# Substitutions in a nanobody against RsfS

The target is the ribosomal silencing factor RsfS from a Bacillota bacterium: MENSAQRGAKVAARAADWRKAEDVLILKMPEIMADTEYFVICSAPTDVQVRAIVNSITGAMADEGFEILRHEGRGTTNWVLLDYGNVVVHVFLEEDRRYYDLERLWADAERIAWA

The starting nanobody, numbered sequentially rather than by an antibody scheme: QVQLVESGGGLVQAGDSLRLSCAASGLTSLKYIMGWFRQAPGREREFVASINLESGSTYGTDSVKGRFAISRDNAKNTMYLQMNSLKPEDTAVYYCAAMNTGNVSLLFDYWGQGTQVTVSS

Structure prediction before any mutation:
């Protein structure tokens, strides 16, 4: 049985995918990230799409009872962080995703299927 | 405000050891993960190893497993990378980076200038 954090990560990933987010990825974070169990990472080529994806994720997570703790990047679309505690969602403008390169930083982290 | 300065790079022979240091200033707490990255000419930047300053937990890539060890000295705000059994393939610019784990970004936002490591056969 998946735990609540993994369920939340999948809710976020599916909501992002429903709004056509690119390269949607769930990473199981290693112990070095003590308070965070999952990153959900995705991107979009435009600021309008980033906003649509963020709105889809926040709506779906709220409907499933997950409380948002922090929502950063509201006035910008380069990078948006949605912090649900043990799940953190990153929505990037496509260009910025390559700059931060989270996939390569955490290349050895387990990737969780979400479809 | 966080500033990172690498040192300890140089030219060494294959099989040698080298210790890199990263001196950090401006840290407001121990709620940081510090890490080492490297970039060889014509290659993408590659993660090497990281350490949580507060817990001492480490995370490292398989390519250097058993040869490189990351450590820290919190009294000196310094992170180290001990590199043993060096190979020509380890030749790269090595960068120190830091992530504030209590920070909104949860990204490596702070980067040093880099230190060159060259391993000749």
């Amino acid at each position: 049985m998946e735990n609540s954090a993994q369920r939340g990560a999948k809710v976020a990933a599916r909501a992002a995918d429903w709004r056509k987010a690119e390269d949607v990825l769930i990473l199981k974070m290693p112990e070095i990230m003590a308070d965070t169990e999952y990153f959900v990472i995705c991107s979009a080529p435009t600021d309008v799409q980033v906003r649509a994806i963020v709105n889809s994720i926040t709506g779906a997570m709220a409907d499933e009872g997950f409380e948002i703790l922090r929502h950063e990047g509201r006035g910008t679309t380069n990078w948006v962080l949605l912090d649900y505690g043990n799940v953190v969602v990153h929505v990037f403008l496509e260009e910025d995703r390559r700059y931060y390169d989270l996939e390569r930083l955490w290349a050895d982290a387990e990737r969780i299927a979400w479809a | 405000q966080v500033q990172l300065v690498e040192s300890g790079g140089g030219l060494v022979q294959a099989g040698d050891s080298l210790r890199l240091s990263c001196a950090a200033s401006g840290l407001t707490s121990l709620k940081y993960i510090m890490g080492w990255f490297r970039q060889a000419p014509g290659r993408e930047r590659e993660f090497v190893a990281s350490i949580n300053l507060e817990s001492g937990s480490t995370y490292g890539t398989d390519s250097v497993k058993g040869r490189f060890a990351i450590s820290r000295d919190n009294a000196k705000n310094t992170m180290y990378l001990q590199m043993n059994s060096l190979k020509p393939e380890d030749t790269a610019v090595y960068y120190c980076a830091a992530m504030n784990t209590g920070n909104v970004s949860l990204l490596f936002d702070y980067w040093g200038q880099g230190t060159q490591v060259t391993v000749s056969s």

All structures and outcomes here are computed predictions, and none has been confirmed by experiment.

1. I51K+N52D puts opposite charges side by side in CDR2. The starting nanobody has no reliable placement on the target, so neither old residue has contacts to assign. Benchmarked against this parent sequence, the variant ranks lower for predicted binding. It too lacks a settled pose, leaving no structural explanation, and the parent stays.

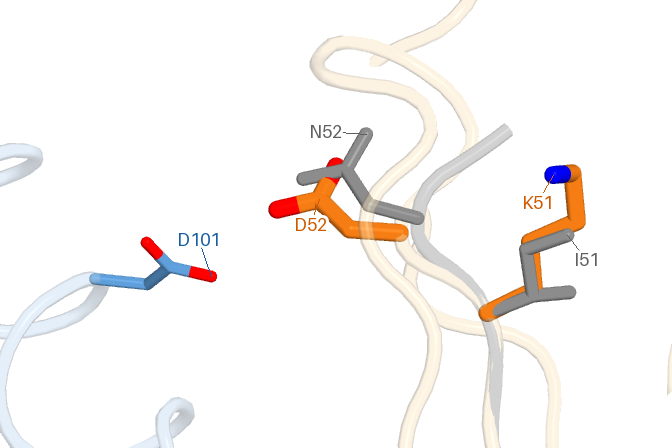
I51K+N52D near target D101, with the old binder laid onto the new pose, old side chains in gray, new ones in orange and target residues in blue. Only one of the repeated predictions is pictured each time, with dashes for its possible hydrogen bonds; the description keeps to bonds found in a majority of the models.

2. V104W+S105R+L107Y enlarges three CDR3 side chains that have no defined partners. As a result, predicted affinity decreases. The added aromatic surface and positive charge yield no convincing complex, and the substitutions are dropped.

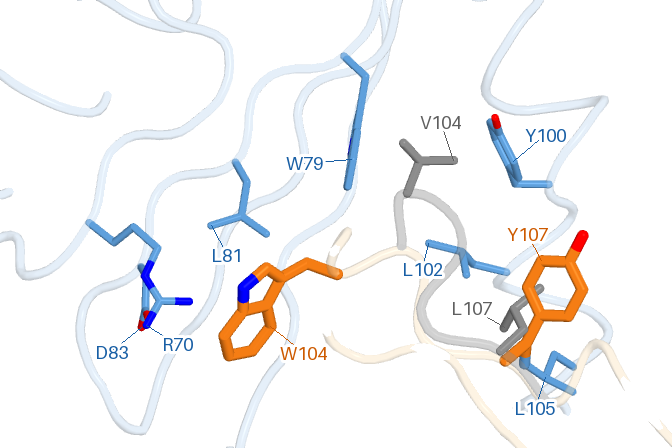
V104W and L107Y near target R70, W79, L81 and L102, with the old binder laid onto the new pose.

3. I33P+G102A+L106T changes one CDR1 and two CDR3 residues, again without known contacts. Versus the parent sequence, it is predicted to bind worse. Proline and alanine both restrict the backbone, but with the pose still uncertain I cannot say which change costs anything.

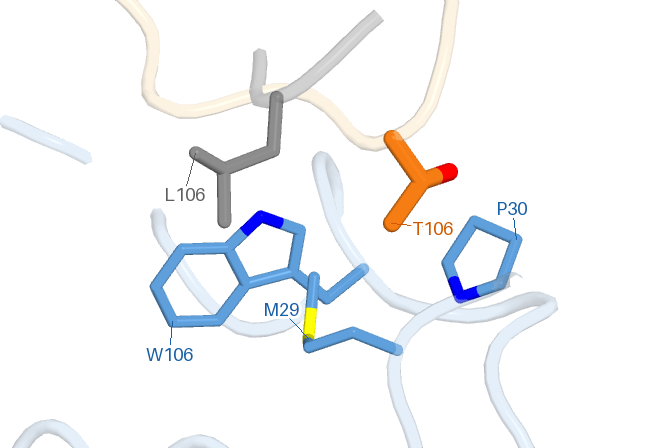
L106T near target M29, P30 and W106, with the old binder laid onto the new pose.

4. S55R+M99Y+L106G adds a charge to CDR2 and, in CDR3, introduces a ring and removes a side chain, all at positions with no assigned partners. What it produces is essentially unaltered predicted binding. The placement remains unresolved, and the starting sequence is still the parent.

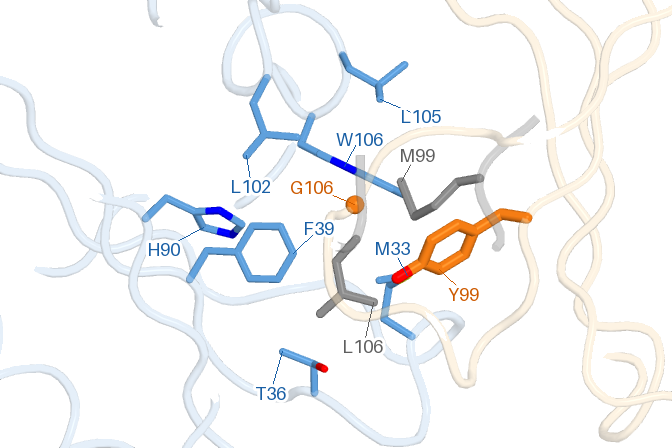
L106G and M99Y near target M33, F39, L105 and W106.

5. V104P+L106G replaces two hydrophobic CDR3 residues, neither with established contacts. The pair greatly strengthens predicted binding and becomes the parent sequence. A defined complex appears, with backbone hydrogen bonds from binder P104 to target R70 and from binder G106 to target W106. Proline may preorganize the loop while glycine lets its main chain approach the target. L106G brought no gain with different partners in variant 4, so the credit goes to the pair.

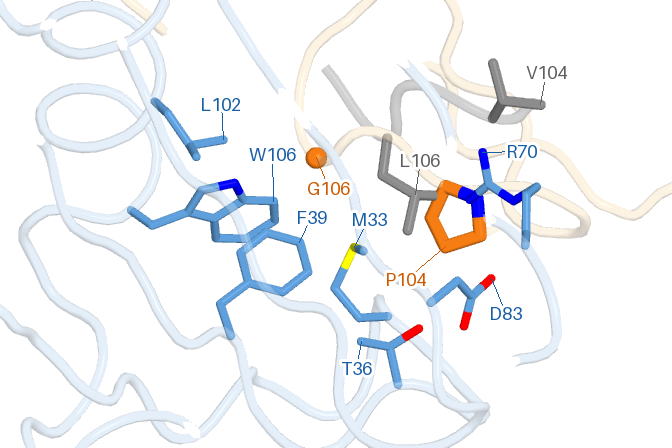
L106G and V104P with target M33, F39, R70, D83 and W106.

6. T58L+M99I+L107Y alters CDR2 and CDR3. Binder T58 only grazes target I32, M99 rests on target M33, and L107 lies against target W79, R98, D101 and L102. All told, the variant is predicted to bind much more weakly, and it is discarded. No reliable pose survives. Branched isoleucine may fit less well than flexible methionine, or tyrosine may overfill the leucine site, but the effects cannot be separated.

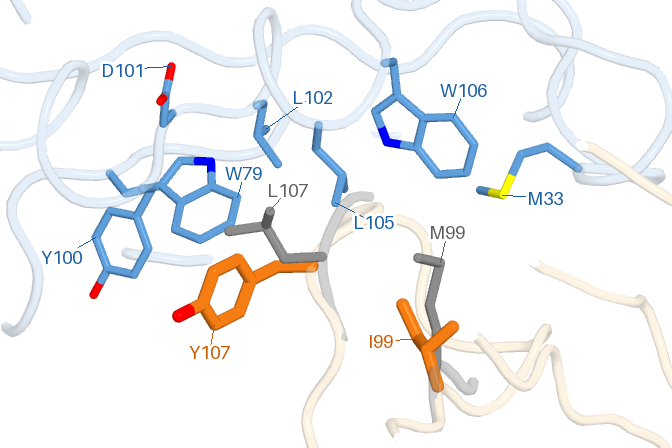
L107Y and M99I with target M33, W79, D101 and L102.

7. I33V+G102R shortens a CDR1 residue that touches target I32 and M33, and replaces a CDR3 glycine with no persistent contact. Against the parent sequence, the variant ranks lower for predicted binding and is not kept. V33 holds target I32 but loses M33, and R102 finds no steady partner. Binder N52 and S57 gain packing on target I32, as does binder Y59 on target D108, while binder L107 loses target R98 and D101. The new contacts apparently do not repay the losses.

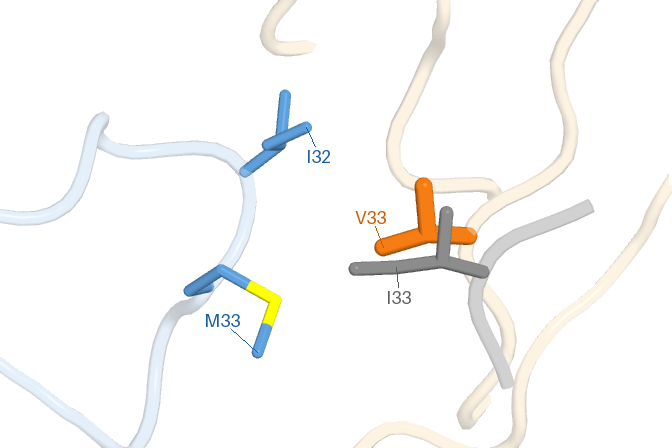
I33V beside target I32 and M33.

8. S57W+N103E replaces a CDR2 serine that brushes target E31 and I32, and a CDR3 asparagine that lies against target R70 and hydrogen-bonds to it, partly through backbone. Predicted affinity falls sharply, and the parent stays. Glutamate beside arginine looks attractive on paper, yet the complex is no longer defined. Tryptophan may be too large for the serine's place, or the acid may sit badly.

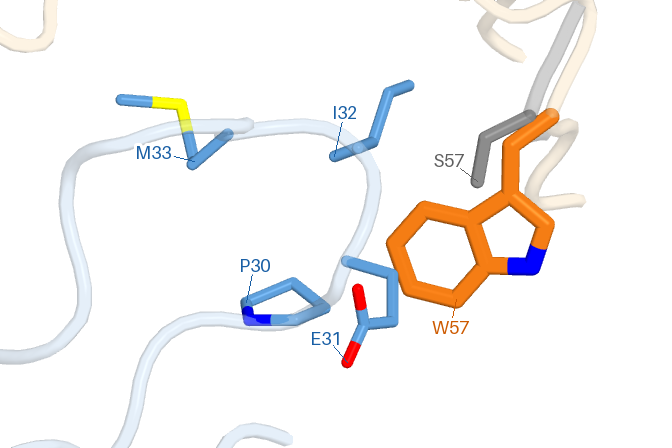
S57W near target P30, E31, I32 and M33, with the variant laid onto the earlier design's pose.

9. I33R+S57R+T58I changes three binder residues facing one target loop. I33 contacts target I32 and M33, while S57 skims target E31 and I32, and T58 skims I32. Versus the parent sequence, the variant is predicted to bind far worse and is rejected. It has no dependable pose. Target E31 could pair with an arginine, but putting a charge against the hydrophobic I32 and M33 is plausibly costly.

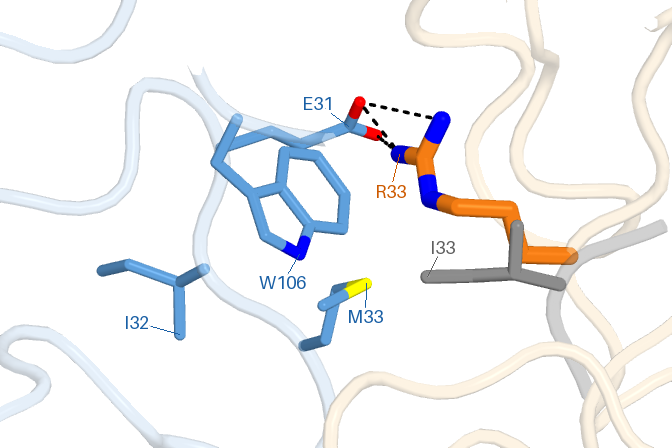
I33R with target E31, I32, M33 and W106.

10. Y59L+N103D+F108R removes two aromatic rings and an amide. CDR2 Y59 covers target P30, I32 and W106, N103 hydrogen-bonds to target R70, and CDR3 F108 leans on target L105. The result is much weaker predicted binding, with no settled pose, so the parent stands. Losing both rings probably strips away nonpolar packing. An acid at binder position 103 again accompanies a large loss, though it has not been tested alone.

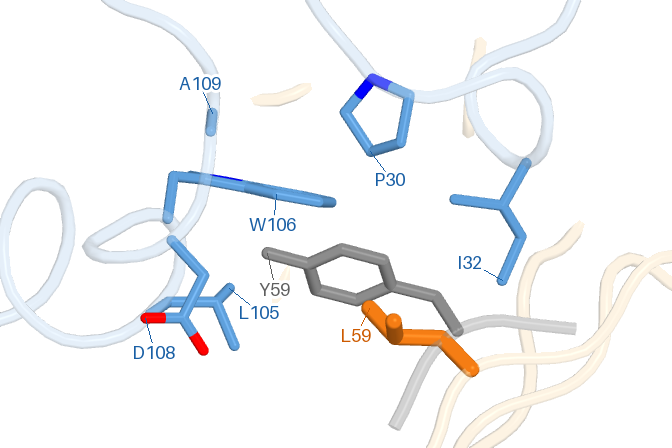
Y59L near target P30, I32, W106 and D108, with the variant laid onto the earlier design's pose.

11. S55R+N100R+P104V puts arginines at two binder positions without steady contacts and removes the proline whose backbone bonds to target R70. It weakens predicted binding and is not carried forward. The pose persists, so proline is not indispensable for docking. R55 forms a salt bridge with target E31, V104 touches target L81, D83 and V88, and R100 has no lasting partner. However, binder N103 loses packing and a hydrogen bond to target R70, and binder E44 comes near the like-charged target D101. These costs may outweigh an added salt bridge.

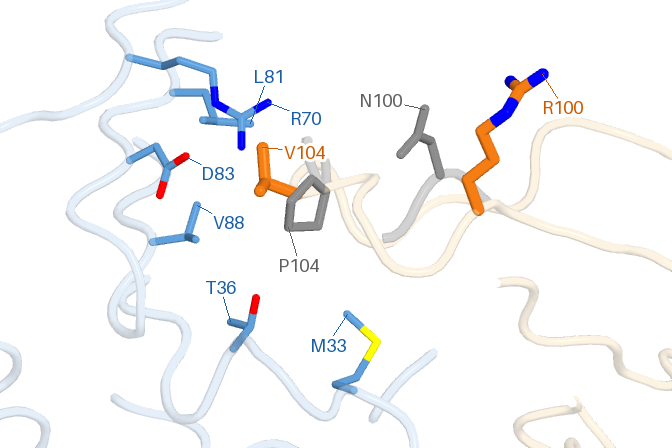
P104V and N100R with target R70, L81, D83 and V88.

12. G102R+F108Y replaces the glycine with no steady partner and adds a hydroxyl to the ring touching target L105. Overall, the variant is predicted to bind more weakly, and the parent stays. Y108 keeps that contact, and R102 makes a backbone hydrogen bond to target R70, while binder P104 loses its own. Binder P104 and L107 gain target V88 and Y100 respectively, but framework F47 leaves target L105 and binder N103 stops packing against R70. This looks like an unprofitable exchange of contacts.

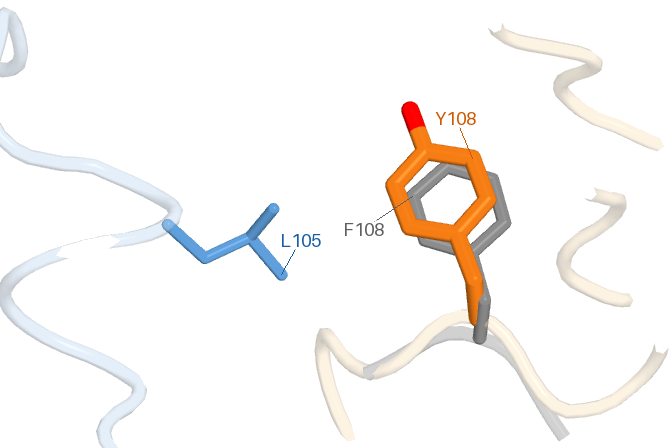
F108Y beside target L105.

13. I51N+S105Q+F108I changes CDR2 I51, which hardly reaches target I32, CDR3 S105, which sits against target W79, and F108, which meets target L105. Compared with the parent sequence, it ranks far lower for predicted binding and is dropped. The pose becomes uncertain. Glutamine may crowd the target tryptophan and isoleucine may not replace the ring. I51 also usually faces a nanobody's core, where asparagine would be unwelcome.

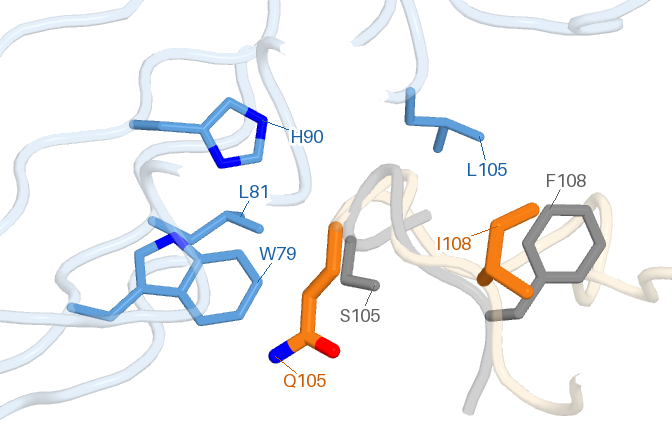
S105Q and F108I with target W79, L81, H90 and L105.

14. S29T+G102R changes a CDR1 serine and the CDR3 glycine, neither in regular contact with the target. Predicted affinity decreases, leaving the parent in place. Neither new residue engages the target. Binder Y59 gains packing and a hydrogen bond to the backbone of target D108, but binder P104 loses its bond to target R70, and binder L107 trades target R98 and D101 for Y100. The arginine may be disturbing CDR3 without finding a partner.

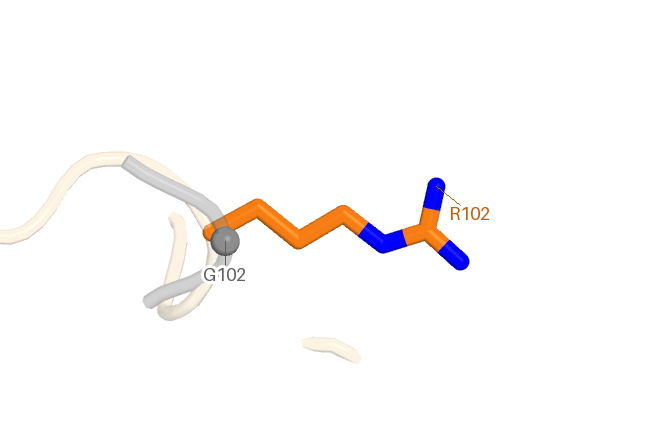
G102R, with no target residue close enough to be drawn.

15. I33V+N100P+G102R shortens the isoleucine touching target I32 and M33 and replaces two CDR3 residues that lack stable contacts. Versus the parent sequence, it is predicted to bind better, and it becomes the new parent. R102 now forms a salt bridge with target D83 and a hydrogen bond to the backbone of target G85. V33 retains target I32, binder N52 joins it there, and binder Y59 bonds to the backbone of target W106 and D108. Binder N103 and P104 give up contacts with target R70.

Only N100P distinguishes this from variant 7, so the proline makes the difference in this background. It has no steady target contact itself, and I infer that it shapes CDR3 so the arginine can reach the aspartate.

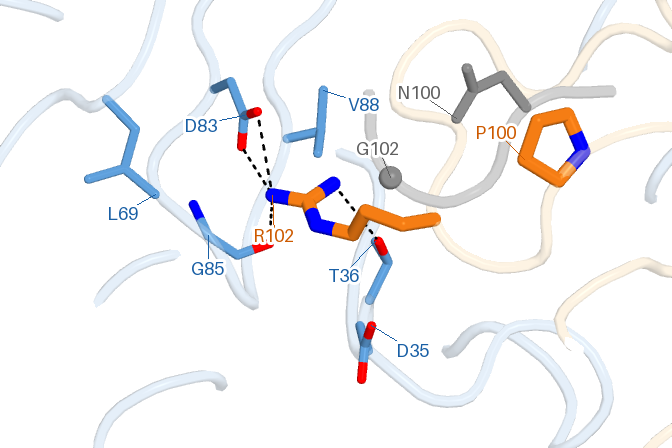
G102R and N100P with target D35, L69, D83, G85 and V88.

16. V33F+R102Q+S105F enlarges the binder residues against target I32 and W79 and neutralizes the arginine that holds target D83 and G85. What it produces is far weaker predicted binding, so it is not kept. No credible pose remains. Glutamine cannot form the salt bridge, and either phenylalanine could crowd a site that accommodates a smaller residue, but no single cause is isolated.

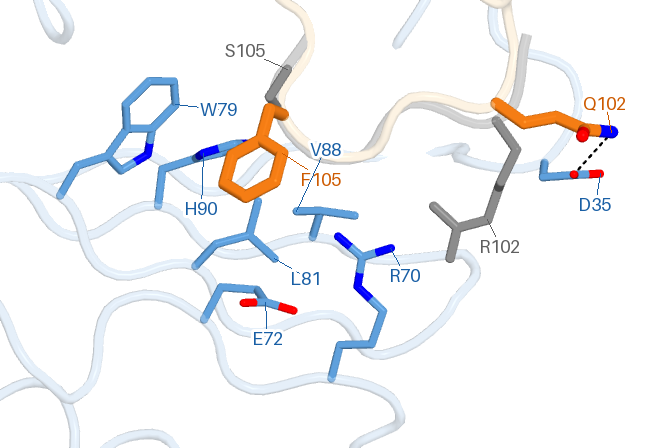
S105F and R102Q with target R70, W79, L81, V88 and H90.

The best design is variant 15, which carries I33V+N100P+G102R+V104P+L106G. It has a confidently modelled interface and ranks far above the start for predicted binding: QVQLVESGGGLVQAGDSLRLSCAASGLTSLKYVMGWFRQAPGREREFVASINLESGSTYGTDSVKGRFAISRDNAKNTMYLQMNSLKPEDTAVYYCAAMPTRNPSGLFDYWGQGTQVTVSS

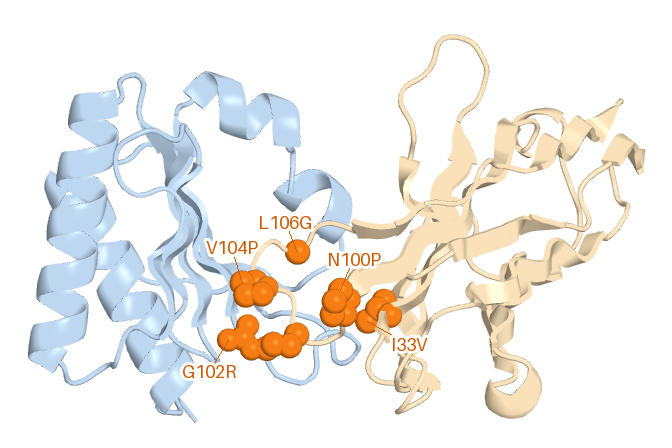
The whole final complex, with the target in pale blue, the binder in pale orange and the side chains that differ from the start as orange spheres.

The predictions favor a CDR3 shaped to lie along the target's strands and neighboring helical residues. Binder P104 fits against target L81, D83 and V88 and makes a backbone hydrogen bond to H90. Small S105 sits on target W79, G106 makes a backbone bond to target W106, and aliphatic L107 meets target W79, Y100 and L102. Arginine at binder position 102 reaches target D83 and G85, but only in the variant that also has P100.

Around this loop, the models favor mostly nonpolar packing. Binder F37, F47 and F108 surround target L105, M99 covers target M33 and W106, and V33 and N52 meet target I32. Binder Y59 offers both a ring for packing on target P30, I32 and W106 and hydrogen bonding to the backbone of target W106 through D108. Framework E44 pairs with target R104, while binder D62 remains near the like-charged target D108.

The predictions disfavor variants with bulky residues at binder positions 33, 57, 105 or 107, acids at 103, or loss of the rings at 59 and 108. Each was tested only alongside other substitutions, so these are cautions rather than individual verdicts. Added charge appears to help only when the loop presents it to a partner without sacrificing too much of the surrounding fit.